# Nanobody substitutions against a Duganella DUF6630 protein

How can a binder cover exposed nonpolar side chains while accommodating the charges around them? This site on the DUF6630 domain-containing protein from Duganella presents isoleucine and tryptophan on a helix, leucine and lysine on a strand, and several aspartates that are costly to bury without a partner.

Target sequence: MFKRLFGLISPPPAAPLPPPSDLLSDEGYARYKAGASGLTRLITRHLGEQESERLVRHVEAKYDSSGPTNIDEICWLFYDAMLDDEGQRRGQWFMLQVDWKASEEVAWQVQEMLAARGIEPVWQWDHEGKTVMQGLRDLSHWLASRPLSLLMVDYDTDSYYALIMETASVGQTITLGWEAGVKILGFEDFAATQGEE

Starting nanobody: QVQLQESGGGLVQAGGSLRLSCTTSGRTDSIYLLSWFRQAPGEEREFVGAIIVSEGNTYYADSVKGRFTISRDNAKNTFYLQMNSLKTEDTAVYYCAALASSPKRKSLFDAYWGQGTQVTVSS

Modelled complex:
């Protein structure tokens, strides 16, 4: 599972991230590709080995066809792989994607994500007059009693992206996100960046 | 901008205990998450556990859950890995790594690593 957490046998020296326009070296790119593979495997393992491995091969193919990009672009390869036509599928939903204005989309995606985990999707949330963040906060509170946690994937866009993970896997997921160049935060830490409740 | 230094490694008998330290300096208030990893010879690096600094929540790999505990001492800018009921399989170089907020890139963390400390568990 963690065969490629950092892509190297020894720890690399810590370095400041380069300016947004810098292209990654071949080694740096390979490291992010390995990180993306590990992250994908972890966040999709509940879908079963066949589907998880399919998604791993898909993200790897996306990286192979792209070739090295700059550091700010790397997360978009991961984004595309998870959410394009060959990415996540109905019945096997694992990543919420909701435009900030589209609170009506929260409940059905959450219900599918819970069902894909074999969890009875009894979370009831009425979106009328409420924001997406209000729905995600309600969900986060609801998950707390079920050793599950809501993790936000921060692409710094007008949409919200979220994962439901076993609470025991939260630190591992955030660390693999870092290896993939994908910023993942606990819900409360993300909410704090939004100036919310 | 963050420096990390591990200490506390050594030789210990199976069933014994050892406490590793990760002393942080520099922009320590920017640290979001501190992780422990380990790497045995010929093996890939393995996640051991992590602490989210803002809330103190801790997370562990299944192989160490119930035996290892992460804690912190804010006054000393130090994080600890308490390792109990050690097994020969726990023999590895242990690393701490920190993810810190990046002032220049909102969509990324800056990552920092310590140099590693050897833990050897003898039967």
């Amino acid at each position: 599972m963690f065969k490629r957490l950092f892509g190297l046998i020894s720890p690399p020296p810590a370095a400041p991230l380069p300016p947004p326009s810098d292209l990654l070296s071949d080694e740096g790119y390979a490291r992010y590709k390995a990180g993306a593979s590990g992250l994908t495997r972890l966040i999709t393992r509940h879908l079963g080995e066949q589907e998880s491995e399919r998604l791993v091969r898909h993200v790897e193919a996306k990286y192979d066809s792209s070739g090295p990009t700059n550091i700010d672009e790397i997360c978009w390869l991961f984004y595309d792989a998870m959410l394009d036509d060959e990415g996540q599928r109905r019945g096997q939903w694992f990543m919420l994607q909701v435009d900030w204005k589209a609170s009506e989309e929260v409940a059905w995606q959450v219900q599918e994500m819970l069902a894909a985990r074999g969890i009875e999707p009894v979370w009831q949330w009425d979106h009328e007059g409420k924001t997406v963040m209000q729905g995600l906060r309600d969900l986060s509170h609801w998950l707390a009693s079920r050793p599950l946690s809501l993790l936000m994937v921060d692409y710094d866009t007008d949409s919200y992206y979220a994962l439901i993970m076993e609470t025991a896997s939260v630190g591992q997921t955030i660390t693999l996100g870092w290896e993939a160049g994908v910023k993942i935060l606990g819900f409360e830490d993300f909410a704090a960046t939004q100036g919310e409740e | 901008q963050v420096q990390l230094q591990e200490s506390g490694g050594g030789l210990v008998q199976a069933g014994g205990s050892l406490r590793l330290s990760c002393t942080t300096s520099g922009r320590t208030d920017s640290i979001y998450l501190l992780s422990w990893f380990r790497q045995a010879p010929g093996e890939e690096r393995e996640f051991v556990g992590a602490i989210i600094v803002s809330e103190g929540n801790t997370y562990y790999a299944d192989s160490v859950k119930g035996r290892f505990t992460i804690s912190r001492d804010n006054a000393k800018n130090t994080f600890y890995l308490q390792m109990n009921s050690l097994k020969t399989e726990d023999t590895a170089v242990y690393y701490c790594a920190a993810l810190a907020s990046s002032p220049k890139r909102k969509s990324l963390f800056d990552a920092y690593w310590g140099q590693g400390t050897q833990v050897t568990v003898s039967s």

Every structure and binding outcome here is a computer prediction, and none has been measured in the laboratory. Numbering runs sequentially along each chain and follows no antibody scheme. Each mutant is made from and compared with the reference, the best design so far, initially the starting nanobody.

## Leu34 to Met, Arg105 to Asn

What follows from methionine in CDR1 and a neutral amide in CDR3?

Prediction: The mutant underperforms in silico. Binder Leu34 has no steady target contact, whereas Arg105 lies against target Pro19 and Ile71 and forms a salt bridge with Asp72. Asparagine may be too short to replace it, but the mutant has no reliable pose to inspect.

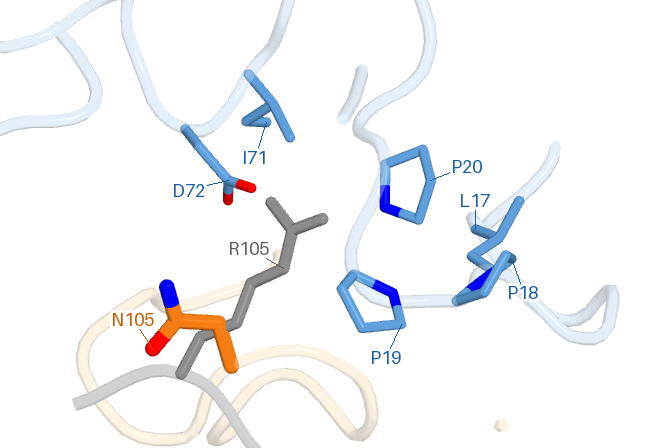
Arg105 to Asn near target Pro19, Ile71 and Asp72, with the old side chain gray, the new one orange and target residues blue. Dashes in these pictures mark polar contacts in a single prediction; the text follows the consensus of the predictions, so the two can differ.

## Leu33 to Phe, Leu34 to Ile

How does CDR1 fare with a ring and a differently branched neighbor?

Prediction: The modelled interface improves greatly, and this mutant becomes the reference. Leu33 touches target Ile174, while Phe33 also covers Gly171. Glycine leaves the helix backbone exposed, plausibly suiting a flat ring. Position 34 still lacks steady contact, but the pose shifts and neither substitution is tested alone.

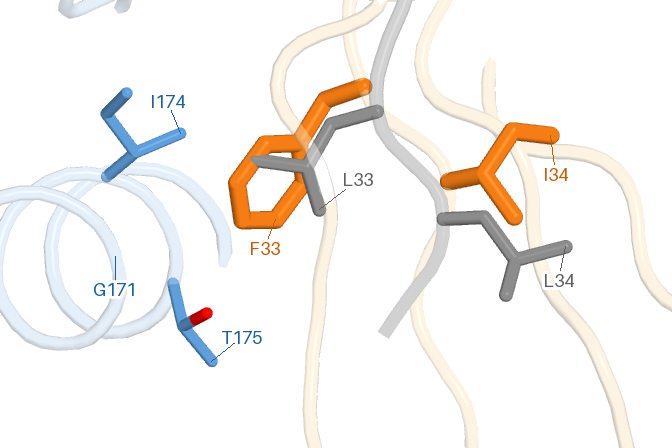
Leu33 to Phe and Leu34 to Ile, with target Gly171, Ile174 and Thr175.

## Glu55 to Asp

Does shortening an acidic CDR2 side chain matter?

Prediction: The substitution is expected to enhance affinity and is carried forward. Glu55 grazes target Glu188, whereas Asp55 has no persistent contact, so withdrawing the charge may ease repulsion. As the pose adjusts, binder Phe47 meets target Gly171 and binder Tyr59 meets target Thr167, although binder Tyr32 loses its hold on target Ile174 and Gly186.

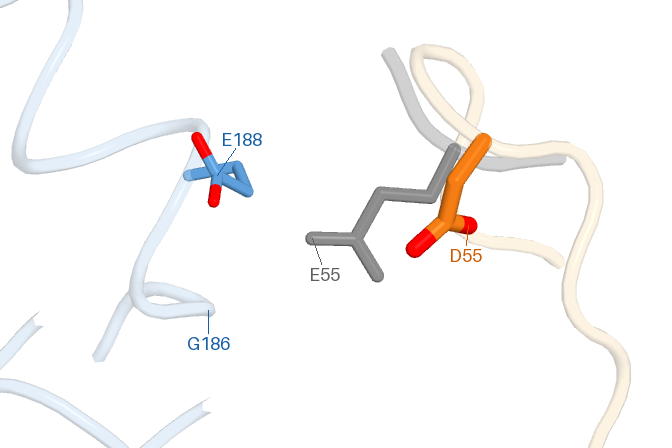
Glu55 to Asp, with target Gly186 and Glu188.

## Phe33 to Leu, Phe109 to Met

What happens when aliphatic chains replace rings in CDR1 and CDR3?

Prediction: The calculation strongly disfavors this mutant. Leu33 keeps target Ile174 but leaves Gly171. Phe109 spans the target strand at Lys183, Ile184 and Leu185, while Met109 reaches only Lys183. Either loss of coverage could contribute.

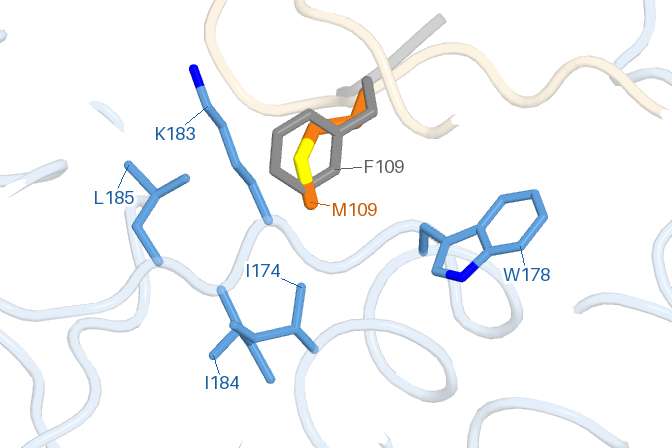
Phe109 to Met, with target Lys183, Ile184 and Leu185.

## Arg105 to Tyr, Ser107 to Ala

What is the effect of making CDR3 less polar?

Prediction: The mutant outperforms the reference in silico and replaces it. Tyr105 gives up arginine's salt bridge to target Asp72, but still rests against Ile71 and Asp72 and adds a hydrogen bond to Asp22. Binder Lys104 also pairs with that aspartate. Ser107 only skims the target, whereas Ala107 sits against target Tyr155. The benefit could come from either substitution or both.

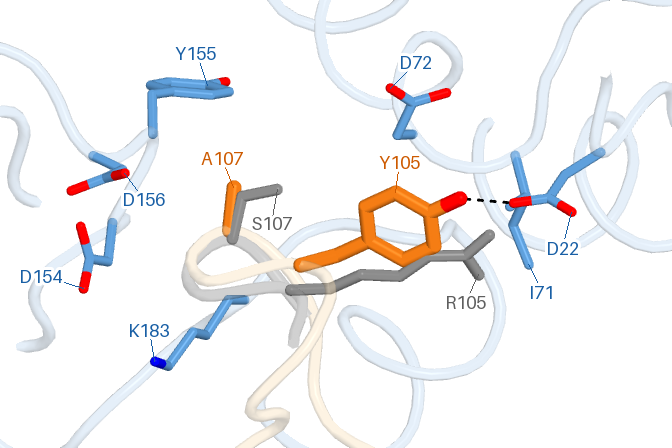
Arg105 to Tyr and Ser107 to Ala, with target Asp22, Ile71, Asp72 and Tyr155.

## Phe33 to Met, Tyr59 to Val

How do methionine in CDR1 and valine in CDR2 compare with aromatics?

Prediction: Binding is predicted to be much weaker. Met33 retains target Ile174 but loses Gly171. Tyr59 lies across target Thr167, Val170 and Gly171, while the short valine hardly reaches the helix. Framework contacts from binder Phe37 and Phe47 also disappear, suggesting that this whole face loosens.

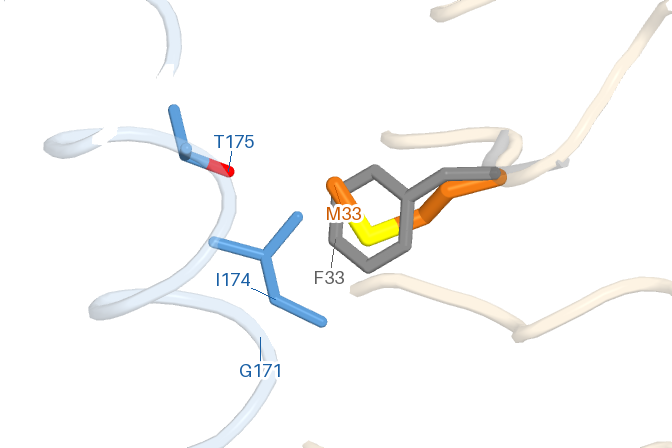
Phe33 to Met near target Gly171, Ile174 and Thr175, with the old binder overlaid on the new pose.

## Tyr59 to Met, Leu108 to Tyr

What if CDR2 gives up a tyrosine and CDR3 acquires one?

Prediction: The modelled interface deteriorates sharply. Met59 keeps target Val170 and Gly171 but loses Thr167. Tyr108 retains leucine's target partners, Ile71 and Gly181, and hydrogen-bonds to the backbone of Ile71 and Cys75. However, the pose moves and binder Lys104 and Tyr105 lose their bonds to target Asp22. The new contacts apparently fail to repay the losses.

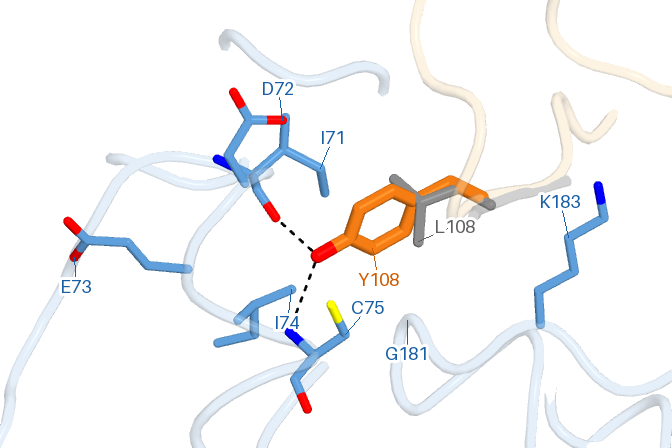
Leu108 to Tyr near target Ile71, Cys75 and Gly181, with the old binder overlaid on the new pose.

## Tyr59 to Glu, Lys106 to Arg

How does the site receive an acid in CDR2 and a different base in CDR3?

Prediction: The pair is expected to reduce affinity greatly. Arg106 preserves lysine's contacts with target Asp156 and Lys183 and adds a salt bridge to Asp154. Glu59 hydrogen-bonds to the backbone of target Gly171 but abandons Thr167 and Val170. Lost packing, including that of binder Ala107 on target Tyr155, may outweigh the polar gains.

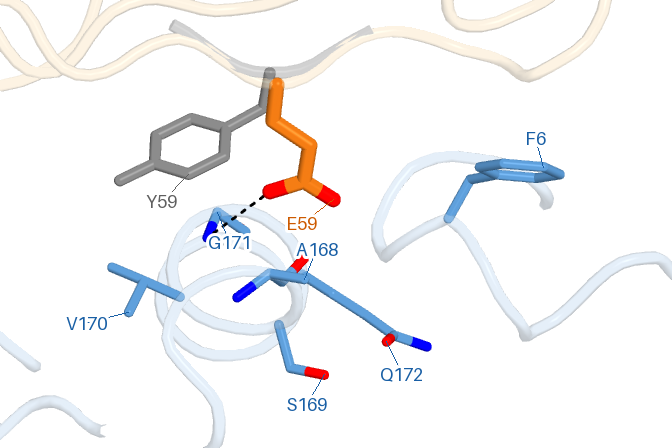
Tyr59 to Glu near target Val170 and Gly171, with the old binder overlaid on the new pose.

## Ile52 to Val

Does trimming a carbon from this CDR2 residue make a difference?

Prediction: The mutant is predicted to bind more weakly. Ile52 brushes target Val170, Ile174 and Asp189, and valine no longer reaches Val170. Isoleucine may fill the space better, though such light contacts explain little.

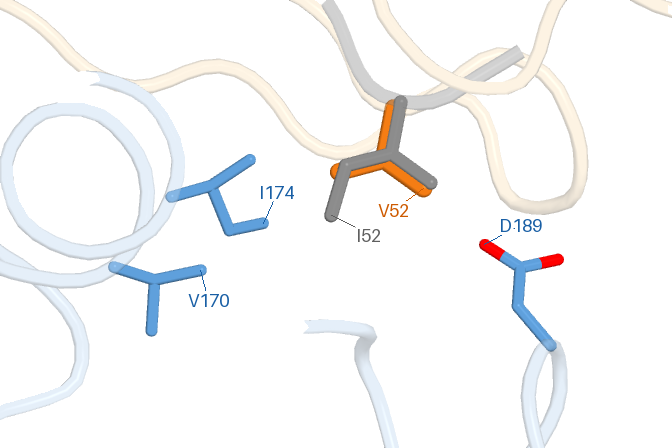
Ile52 to Val, with target Val170, Ile174 and Asp189.

## Tyr105 to Phe, Lys106 to Asp

What comes of removing a hydroxyl and reversing a charge in CDR3?

Prediction: This mutant underperforms by a wide margin in silico. Phe105 cannot make tyrosine's hydrogen bond to target Asp22 and also leaves Ile71 and Asp72. Asp106 loses lysine's packing on target Asp156 and the backbone hydrogen bond to Lys183. A carboxylate among the target's aspartates may push the loop out of place.

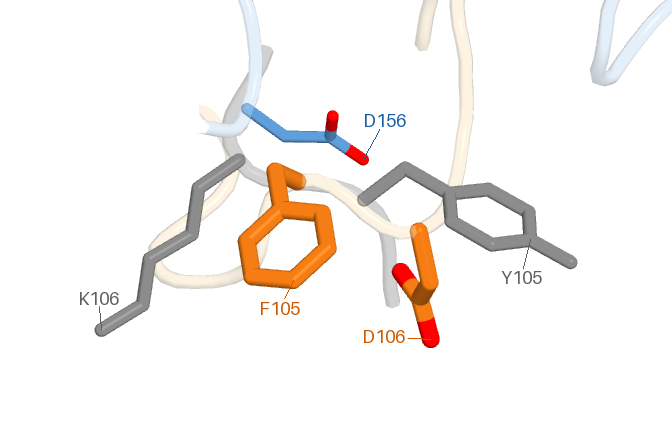
Tyr105 to Phe and Lys106 to Asp near target Asp156, with the old binder overlaid on the new pose.

## Tyr32 to Arg, Ala107 to Glu

What do a positive charge in CDR1 and a negative one in CDR3 bring?

Prediction: They are heavily disfavored by the calculation. In the reference, binder Tyr32 rests on target Leu185 and Asp189, and binder Ala107 on target Tyr155. Glutamate could be repelled by target Asp154 and Asp156, but without a dependable mutant pose this remains conjecture.

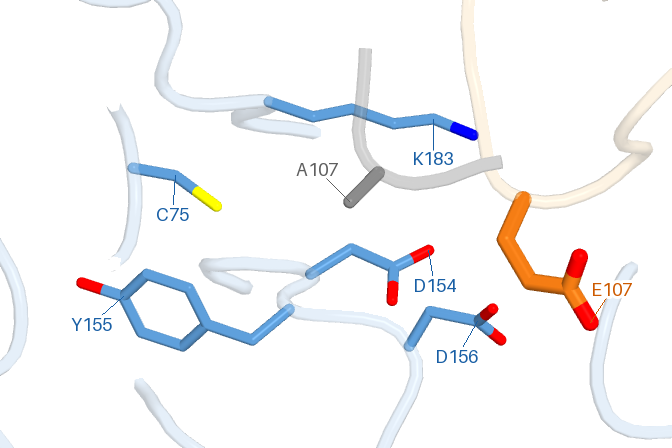
Ala107 to Glu near target Asp154, Tyr155 and Asp156, with the mutant overlaid on the reference pose.

## Leu108 to Trp

How does a bulkier hydrophobic residue suit this CDR3 position?

Prediction: Affinity is expected to fall. Tryptophan keeps target Gly181 but trades Ile71 for Leu17, Pro20 and the target's own Tyr32. Binder Lys104 and Tyr105 lose their bonds to target Asp22, as in the Tyr108 mutant, suggesting that a large ring here displaces the loop.

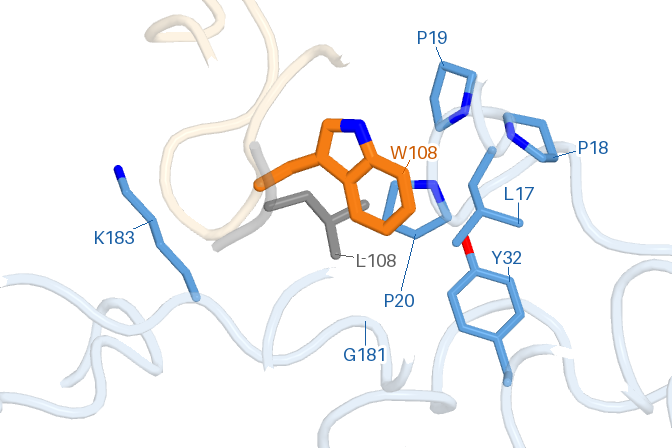
Leu108 to Trp, with target Leu17, Pro20, Tyr32 and Gly181.

## Tyr32 to Phe, Phe109 to Ser

What results when CDR1 sheds a hydroxyl and CDR3 swaps a ring for serine?

Prediction: The mutant is predicted to bind far more weakly. In the reference, binder Tyr32 and Phe109 both touch target Leu185. Serine probably cannot cover that strand, but the mutant's placement is uncertain and the effect of Phe32 cannot be separated.

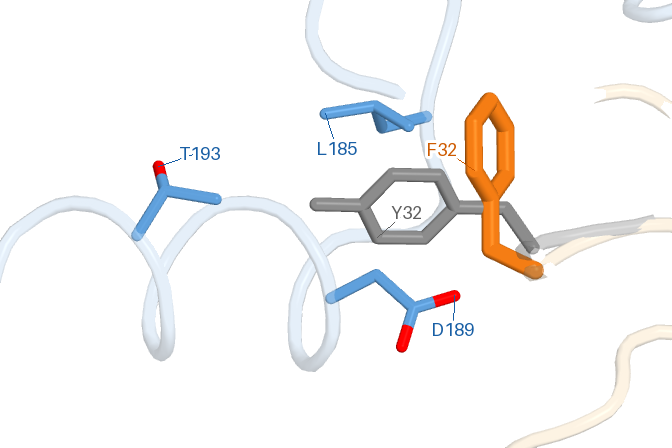
Tyr32 to Phe near target Leu185 and Asp189, with the mutant overlaid on the reference pose.

## Ala107 to Asp, Ala111 to Tyr

What happens when CDR3 alanines give way to an acid and an aromatic?

Prediction: The calculation disfavors the pair strongly. Ala107 adjoins target Tyr155, and Ala111 adjoins target Trp178. Aspartate may repel the acidic target loop and tyrosine may crowd the tryptophan, although no trustworthy pose emerges to check either idea.

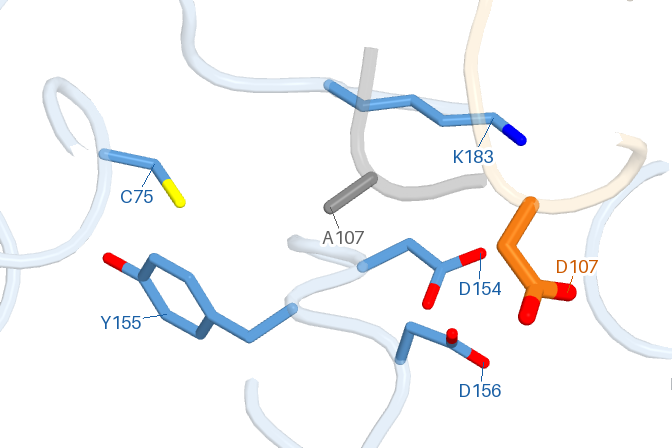
Ala107 to Asp near target Asp154, Tyr155 and Asp156, with the mutant overlaid on the reference pose.

## Ser54 to Gly

How does CDR2 respond to glycine in place of serine?

Prediction: The modelled interface deteriorates markedly. Ser54 hydrogen-bonds to target Asp189, whereas glycine makes only glancing contact and the pose shifts. The missing hydroxyl is a likely cause, perhaps along with greater loop flexibility.

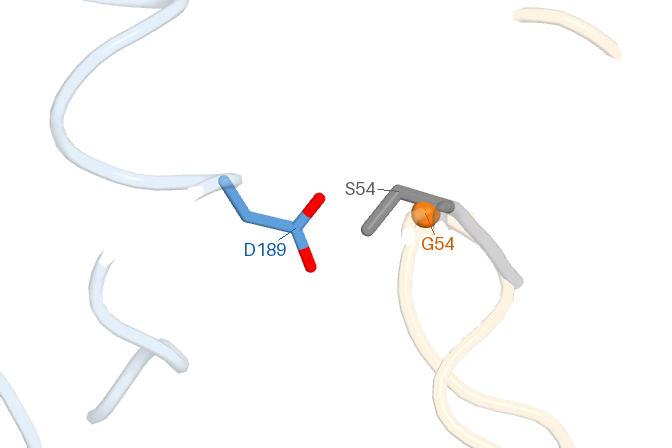
Ser54 to Gly near target Asp189, with the old binder overlaid on the new pose.

## What the target wants from a binder

The best design of the series carries Leu33 to Phe, Leu34 to Ile, Glu55 to Asp, Arg105 to Tyr and Ser107 to Ala. It far outperforms the starting nanobody in silico, and its interface is confidently modelled.

Final sequence: QVQLQESGGGLVQAGGSLRLSCTTSGRTDSIYFISWFRQAPGEEREFVGAIIVSDGNTYYADSVKGRFTISRDNAKNTFYLQMNSLKTEDTAVYYCAALASSPKYKALFDAYWGQGTQVTVSS

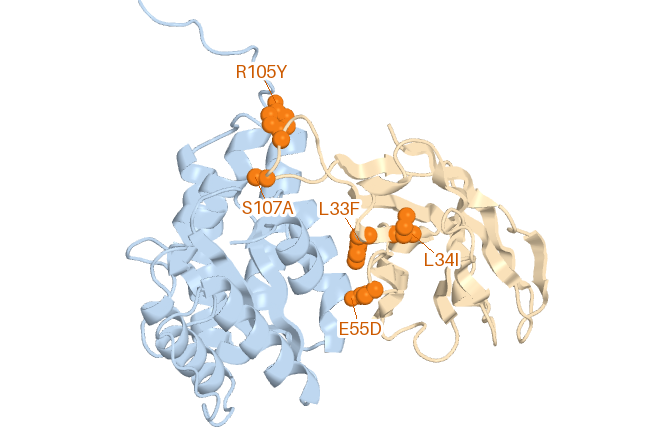
The final complex, with the target pale blue, the binder pale orange and side chains that differ from the start as orange spheres.

The predictions favor aromatic coverage of the target helix around Gly171 and Thr175, supplied by binder Phe33, Tyr59 and framework Phe37 and Phe47. Binder Leu99, Ala111 and Trp113 meet target Trp178, while binder Tyr32 and Phe109 cover the target strand at Leu185.

Among the aspartates, they favor polar partners: binder Ser54 for target Asp189, binder Lys104 and Tyr105 for target Asp22, and binder Lys106 beside target Asp156. The preferred binder also has isoleucine at 52, the shorter acid at 55, alanine at 107 and leucine at 108.

Single substitutions argue against trimming Ile52, removing the Ser54 side chain or placing tryptophan at 108. Paired substitutions suggest, less directly, avoiding acids at 106 and 107 and keeping the rings at 33, 59 and 109.